# A helical minibinder on an Arthrobacter BON domain

The surface this binder covers on its target, a BON domain-containing protein from Arthrobacter, consists of a helix with exposed aromatic side chains, the loop after it and a neighbouring strand. The 88-residue minibinder meets it with helices 3 and 4. All structures and effects described here are computed, and none rests on a binding measurement.

Target sequence: MTMSVDDHSAGAEGGRTAADPDSLEDLLRHAVRRAADCARLDLTVSEGVVVLSGVALRPEDKSRAGFACWCDPGVRAVYNNLTISPGPS

Starting binder: PSKEEELRALEKLLELARRNRERLERGEITAEEALREIREKAAEYAEYELVRRFLLFIEFEEKGGVSAKEILDEGENFIEGFIIILAQ

Each trial makes one or more replacements in the parent, the best binder up to that point, and is compared with it.

## The target's loop and the end of its helix

The first trial changes arginine 53 to glutamine and isoleucine 85 to leucine. Binder Arg53, on helix 3, hydrogen-bonds to the backbone of target Trp70, Asp72 and Val75, while Ile85, on helix 4, rests against target Phe67, Ala68 and Cys71. Predicted affinity is essentially unchanged, and the parent stays. Gln53 makes the same backbone bonds, suggesting that an amide can stand in for arginine, and Leu85 keeps only the Cys71 contact.

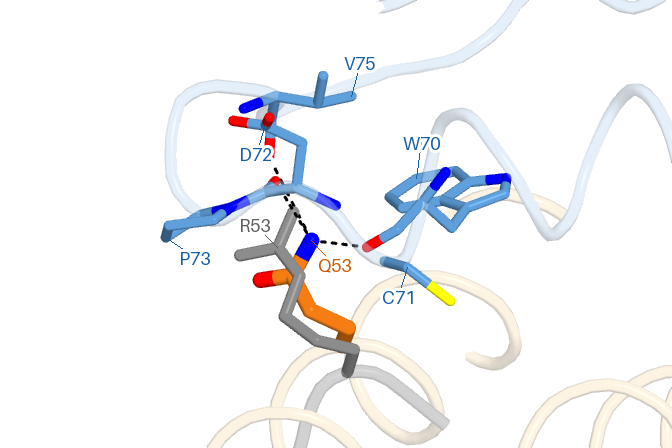
Arginine 53 to glutamine beside target Trp70, Asp72 and Val75, with the old side chain gray, the new one orange and target residues blue. Throughout, dashed lines are the polar contacts of just the one model drawn; only those that persist from model to model count as bonds in the text.

Next comes glutamate 49 to tyrosine, at a helix 3 position that only grazes target Pro73. Predicted affinity increases, and the variant becomes the parent. Tyr49 lightly touches target Cys71, Asp72 and Pro73, though some packing elsewhere is lost. The ring may cover the loop better, or removing a negative charge near Asp72 may help.

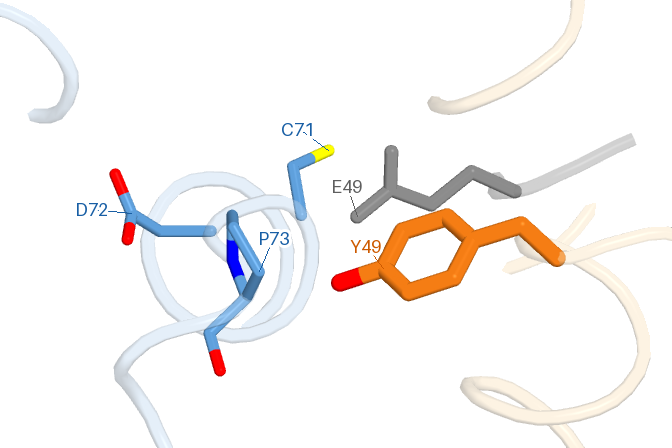
Glutamate 49 to tyrosine, with target Cys71, Asp72 and Pro73.

Leucine 56 to tyrosine is then paired with phenylalanine 82 to isoleucine. The old residues lie against target Trp70 and Cys71, respectively. The pair decreases predicted affinity and is dropped. Tyr56 still meets Trp70, and Ile82 contacts target Phe67 instead of Cys71; either replacement could be responsible.

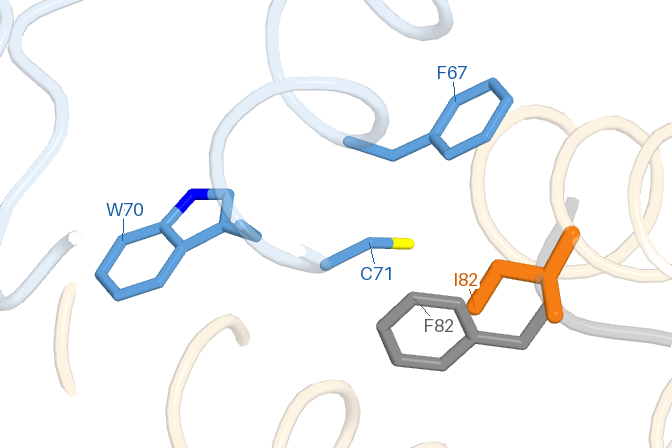
Phenylalanine 82 to isoleucine, with target Phe67, Trp70 and Cys71.

Arginine 53 to lysine alters the residue bonded to the backbone of the target's loop. Predicted affinity decreases sharply, and the binder can no longer be placed reliably on the target. Positive charge alone seems insufficient: lysine lacks the flat hydrogen-bonding end group that arginine and glutamine both have.

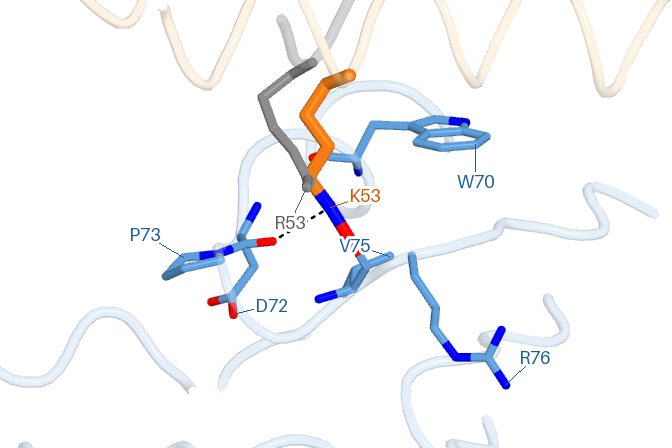
Arginine 53 to lysine, with target Trp70, Asp72 and Val75.

The same backbone-bonding position is tested with arginine 53 to methionine. A large decrease in predicted affinity follows, again without a dependable binding arrangement. Methionine is long but cannot donate hydrogen bonds, which probably leaves the target's backbone without a partner. Arg53 stays.

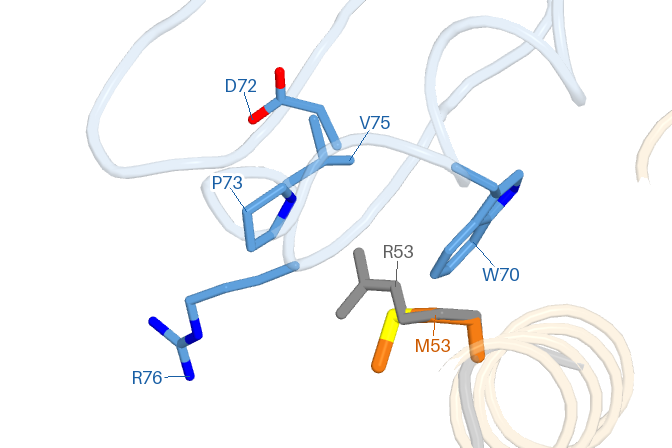
Arginine 53 to methionine, laid onto the parent's pose near target Trp70, Asp72 and Val75.

## The exposed face of the target's helix

Phenylalanine 57 to glutamine replaces a helix 3 ring that lies against target Trp70. Predicted affinity decreases, so the ring is kept. Gln57 still reaches Trp70, but a polar amide probably covers the indole less well.

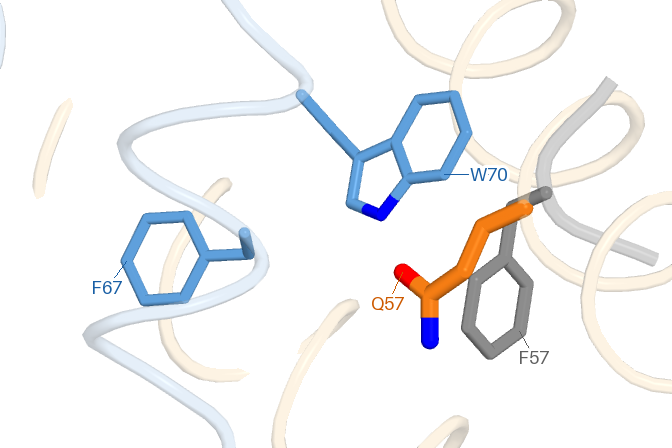
Phenylalanine 57 to glutamine, with target Phe67 and Trp70.

On helix 4, glutamate 74 to phenylalanine changes a residue with no stable contact to the target. Here predicted affinity decreases, and the parent stands. Phe74 finds no lasting partner either, and binder Asn77 loses its hydrogen bond to target Ser63. The ring may disturb its surroundings while adding nothing.

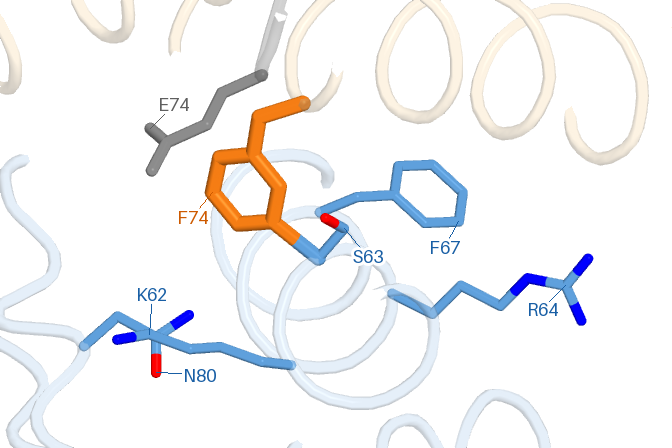
Glutamate 74 to phenylalanine, with target Ser63, Arg64 and Phe67.

Phenylalanine 57 to tryptophan and phenylalanine 82 to tryptophan together enlarge the rings on target Trp70 and Cys71. Predicted affinity holds about level, and neither is adopted. Each tryptophan keeps the old contact and also reaches target Phe67, but the bond from binder Asn77 to target Ser63 disappears. Larger rings appear to fit without net benefit.

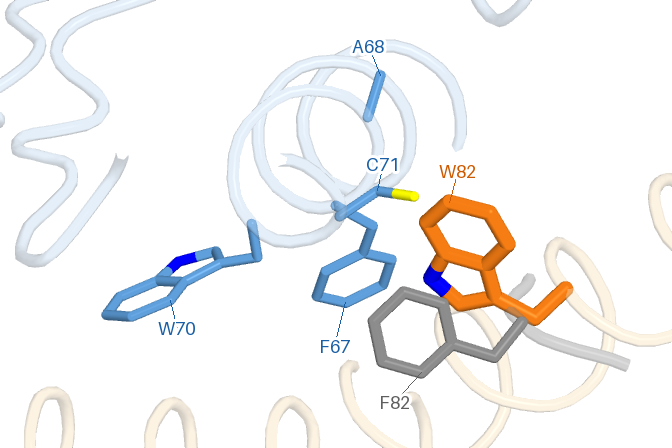
Phenylalanine 82 to tryptophan, with target Phe67, Trp70 and Cys71.

The next trial combines glycine 81 to leucine with isoleucine 83 to valine, both at helix 4 positions lacking steady target contact. Predicted affinity increases, and both are carried forward. Leu81 packs against target Met1, Met3, Arg64 and Phe67, while Val83 stays clear of the target. Binder Asn77 leaves target Ser63, and binder Phe78 leaves target Trp70. Leucine plausibly fills empty space and steadies the helix, though its effect is not separated from valine's.

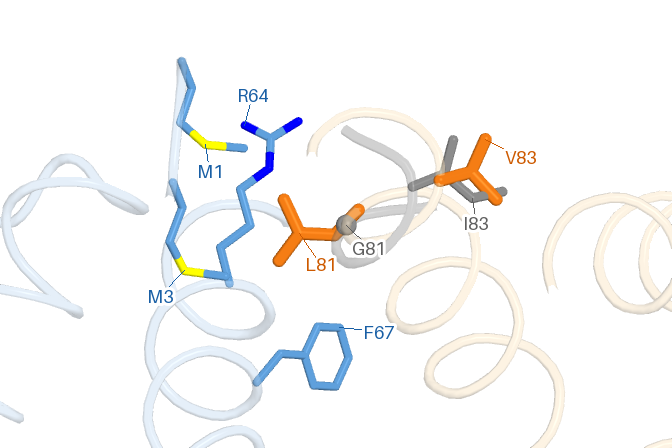
Glycine 81 to leucine and isoleucine 83 to valine, with the old binder laid onto the new pose beside target Met1, Met3, Arg64 and Phe67.

Phenylalanine 78 to histidine is tried with isoleucine 85 to leucine. In this parent, Phe78 sits on target Phe67 and Ile85 on target Met3. The result is a decrease in predicted affinity, and both are discarded. His78 touches Phe67 and Trp70, whereas Leu85 has no steady contact. Binder Asn77 regains its bond to target Ser63, but packing on target Phe67 and Pro73 thins elsewhere. The loss cannot be assigned to one replacement.

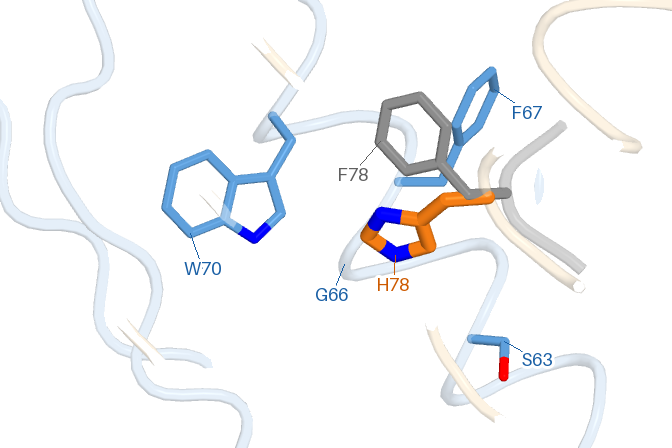
Phenylalanine 78 to histidine, with target Ser63, Phe67 and Trp70.

Phenylalanine 78 to isoleucine puts a branched side chain in place of the ring on target Phe67. Predicted affinity decreases steeply, so Phe78 remains. Ile78 still touches Phe67, which suggests that shape matters here as well as hydrophobicity.

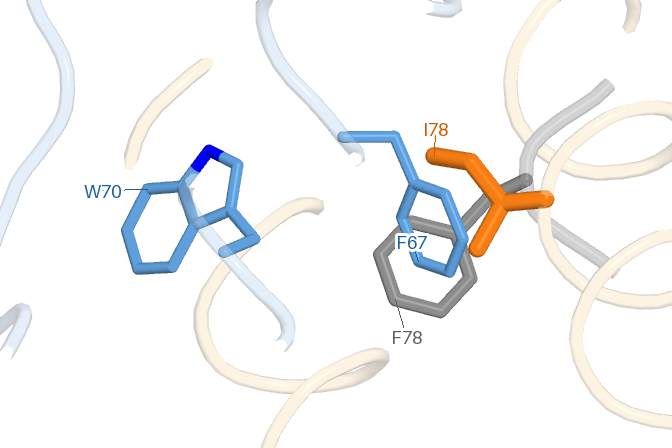
Phenylalanine 78 to isoleucine, with target Phe67 and Trp70.

Glutamate 74 to leucine acts on a residue that now hydrogen-bonds to target Ser63. Predicted affinity increases, making this the new parent. Leu74 brushes target Ser63 and Phe67, and binder Phe78 recovers its contact with target Trp70. A mid-sized nonpolar side chain may suit this edge better than a charge or a rigid ring, although phenylalanine was tested in an earlier parent.

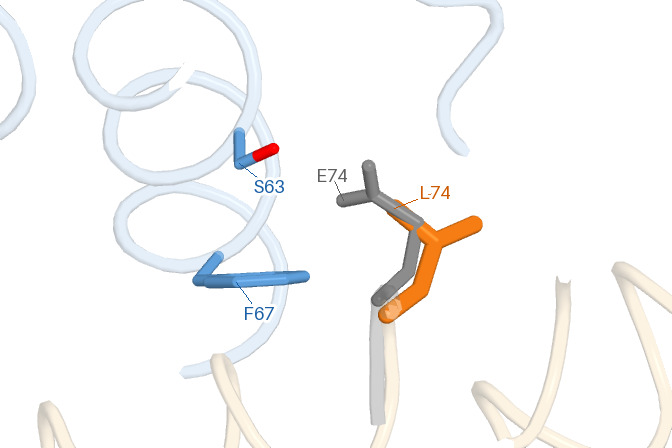
Glutamate 74 to leucine, with target Ser63 and Phe67.

Phenylalanine 78 to histidine is now tested alone, with the old ring touching target Phe67 and Trp70. Predicted affinity decreases markedly, and the replacement is rejected. His78 keeps both neighbours, but binder Tyr49 loses target Cys71 and binder Phe82 loses target Phe67. A smaller, polar ring is probably a poor match for this nonpolar site.

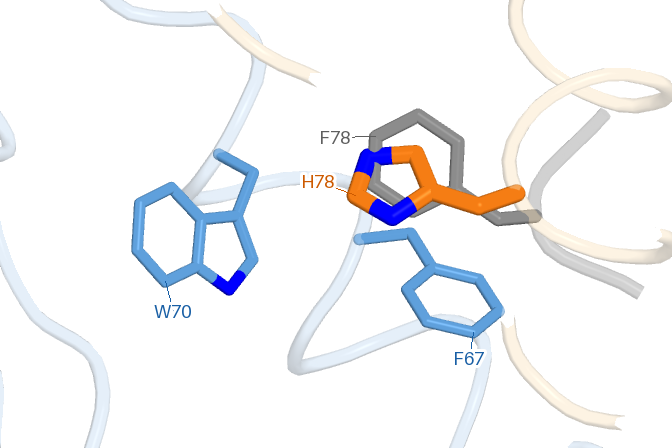
Phenylalanine 78 to histidine as a single replacement, with target Phe67 and Trp70.

## The target's strand and the adjoining helix

Phenylalanine 60 to valine shortens a helix 3 residue that spans target Trp70 and the strand residues Ala77, Val78 and Tyr79. The decrease in predicted affinity is large, and Phe60 is retained. Val60 touches only Trp70, apparently too short to reach the strand.

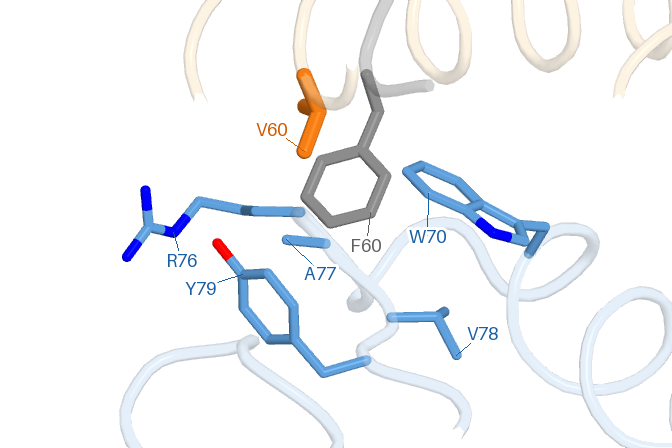
Phenylalanine 60 to valine, with target Trp70, Ala77, Val78 and Tyr79.

Phenylalanine 78 to tyrosine adds a hydroxyl to the ring against target Phe67 and Trp70. This decreases predicted affinity and is not kept. Tyr78 holds Phe67 but loses Trp70. Taken with histidine and isoleucine, it suggests a site that prefers a fully nonpolar ring of phenylalanine's size.

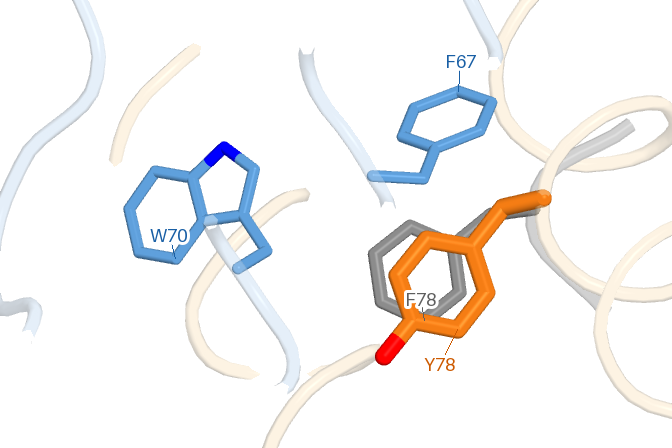
Phenylalanine 78 to tyrosine, with target Phe67 and Trp70.

Asparagine 77 to methionine replaces a helix 4 residue resting on target Phe67. No clear change in predicted affinity results, so the parent is unaltered. Met77 also reaches target Glu60 and Ser63, but covering these polar residues with a nonpolar chain may earn little.

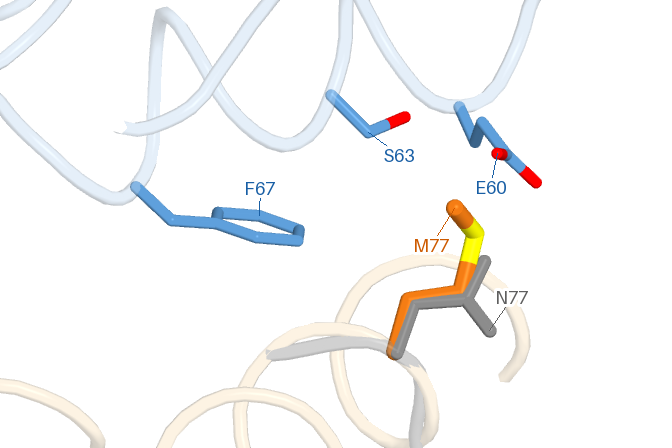
Asparagine 77 to methionine, with target Glu60, Ser63 and Phe67.

Leucine 56 to tyrosine is tried by itself, at a helix 3 position only just in reach of target Trp70. Predicted affinity decreases strongly, and Leu56 stays. Tyr56 makes the same faint contact, so the contacts do not explain the loss. The replacement may also have contributed to the earlier decrease, when it accompanied Ile82.

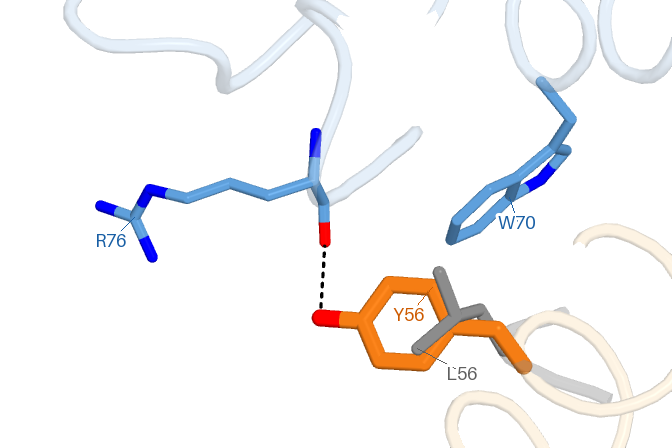
Leucine 56 to tyrosine, with target Trp70 and Arg76.

Glycine 64 to glutamine adds a side chain on helix 3 where the binder has no consistent target contact. Predicted affinity increases, and the replacement is kept. Gln64 merely skims target Tyr79, so part of the gain may come from glutamine favouring a helix more than glycine does.

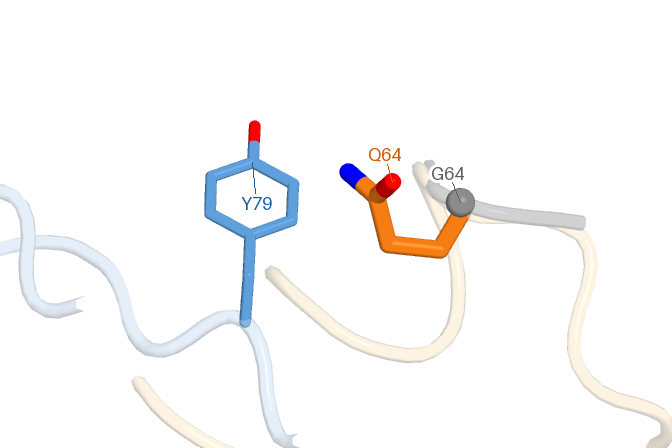
Glycine 64 to glutamine, with target Tyr79.

## The whole interface

The best design overall carries Tyr49, Gln64, Leu74, Leu81 and Val83. Its predicted affinity is far higher than that of the starting binder, and its interface is modelled with confidence. In this model, binder Tyr49 packs against target Cys71 and Pro73 and hydrogen-bonds to the Cys71 backbone.

Final binder: PSKEEELRALEKLLELARRNRERLERGEITAEEALREIREKAAEYAEYYLVRRFLLFIEFEEKQGVSAKEILDLGENFIELFVIILAQ

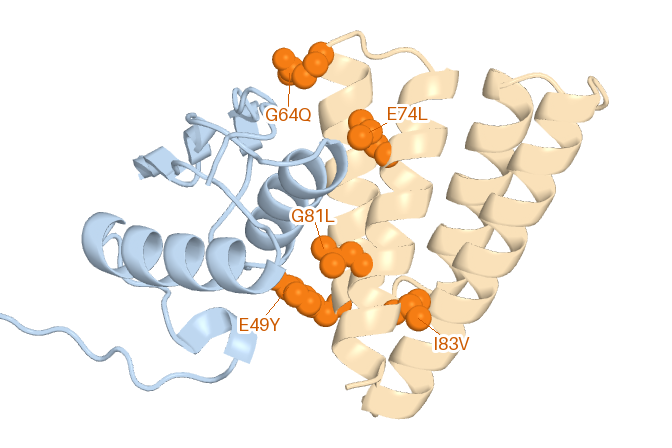
The final complex, with the target pale blue, the binder pale orange and side chains that differ from the start as orange spheres.

The predictions favor a binder that covers the target's exposed aromatic residues with nonpolar side chains and hydrogen-bonds to the backbone at its loop. Binder position 53 needs a flat hydrogen-bond donor, arginine or possibly glutamine, with Tyr49 nearby. Phenylalanine is favored at binder position 78, against target Phe67, and at position 60, bridging target Trp70 and the strand. Rings suit binder positions 57 and 82, where tryptophans are tolerated as a pair. Leucines at binder positions 74 and 81 extend the cover over target Phe67, the latter tested only with Val83, and glutamine is preferred to glycine at 64.

The predictions argue against lysine or methionine at binder position 53, tyrosine at 56, glutamine at 57, valine at 60, phenylalanine at 74, and histidine, isoleucine or tyrosine at 78.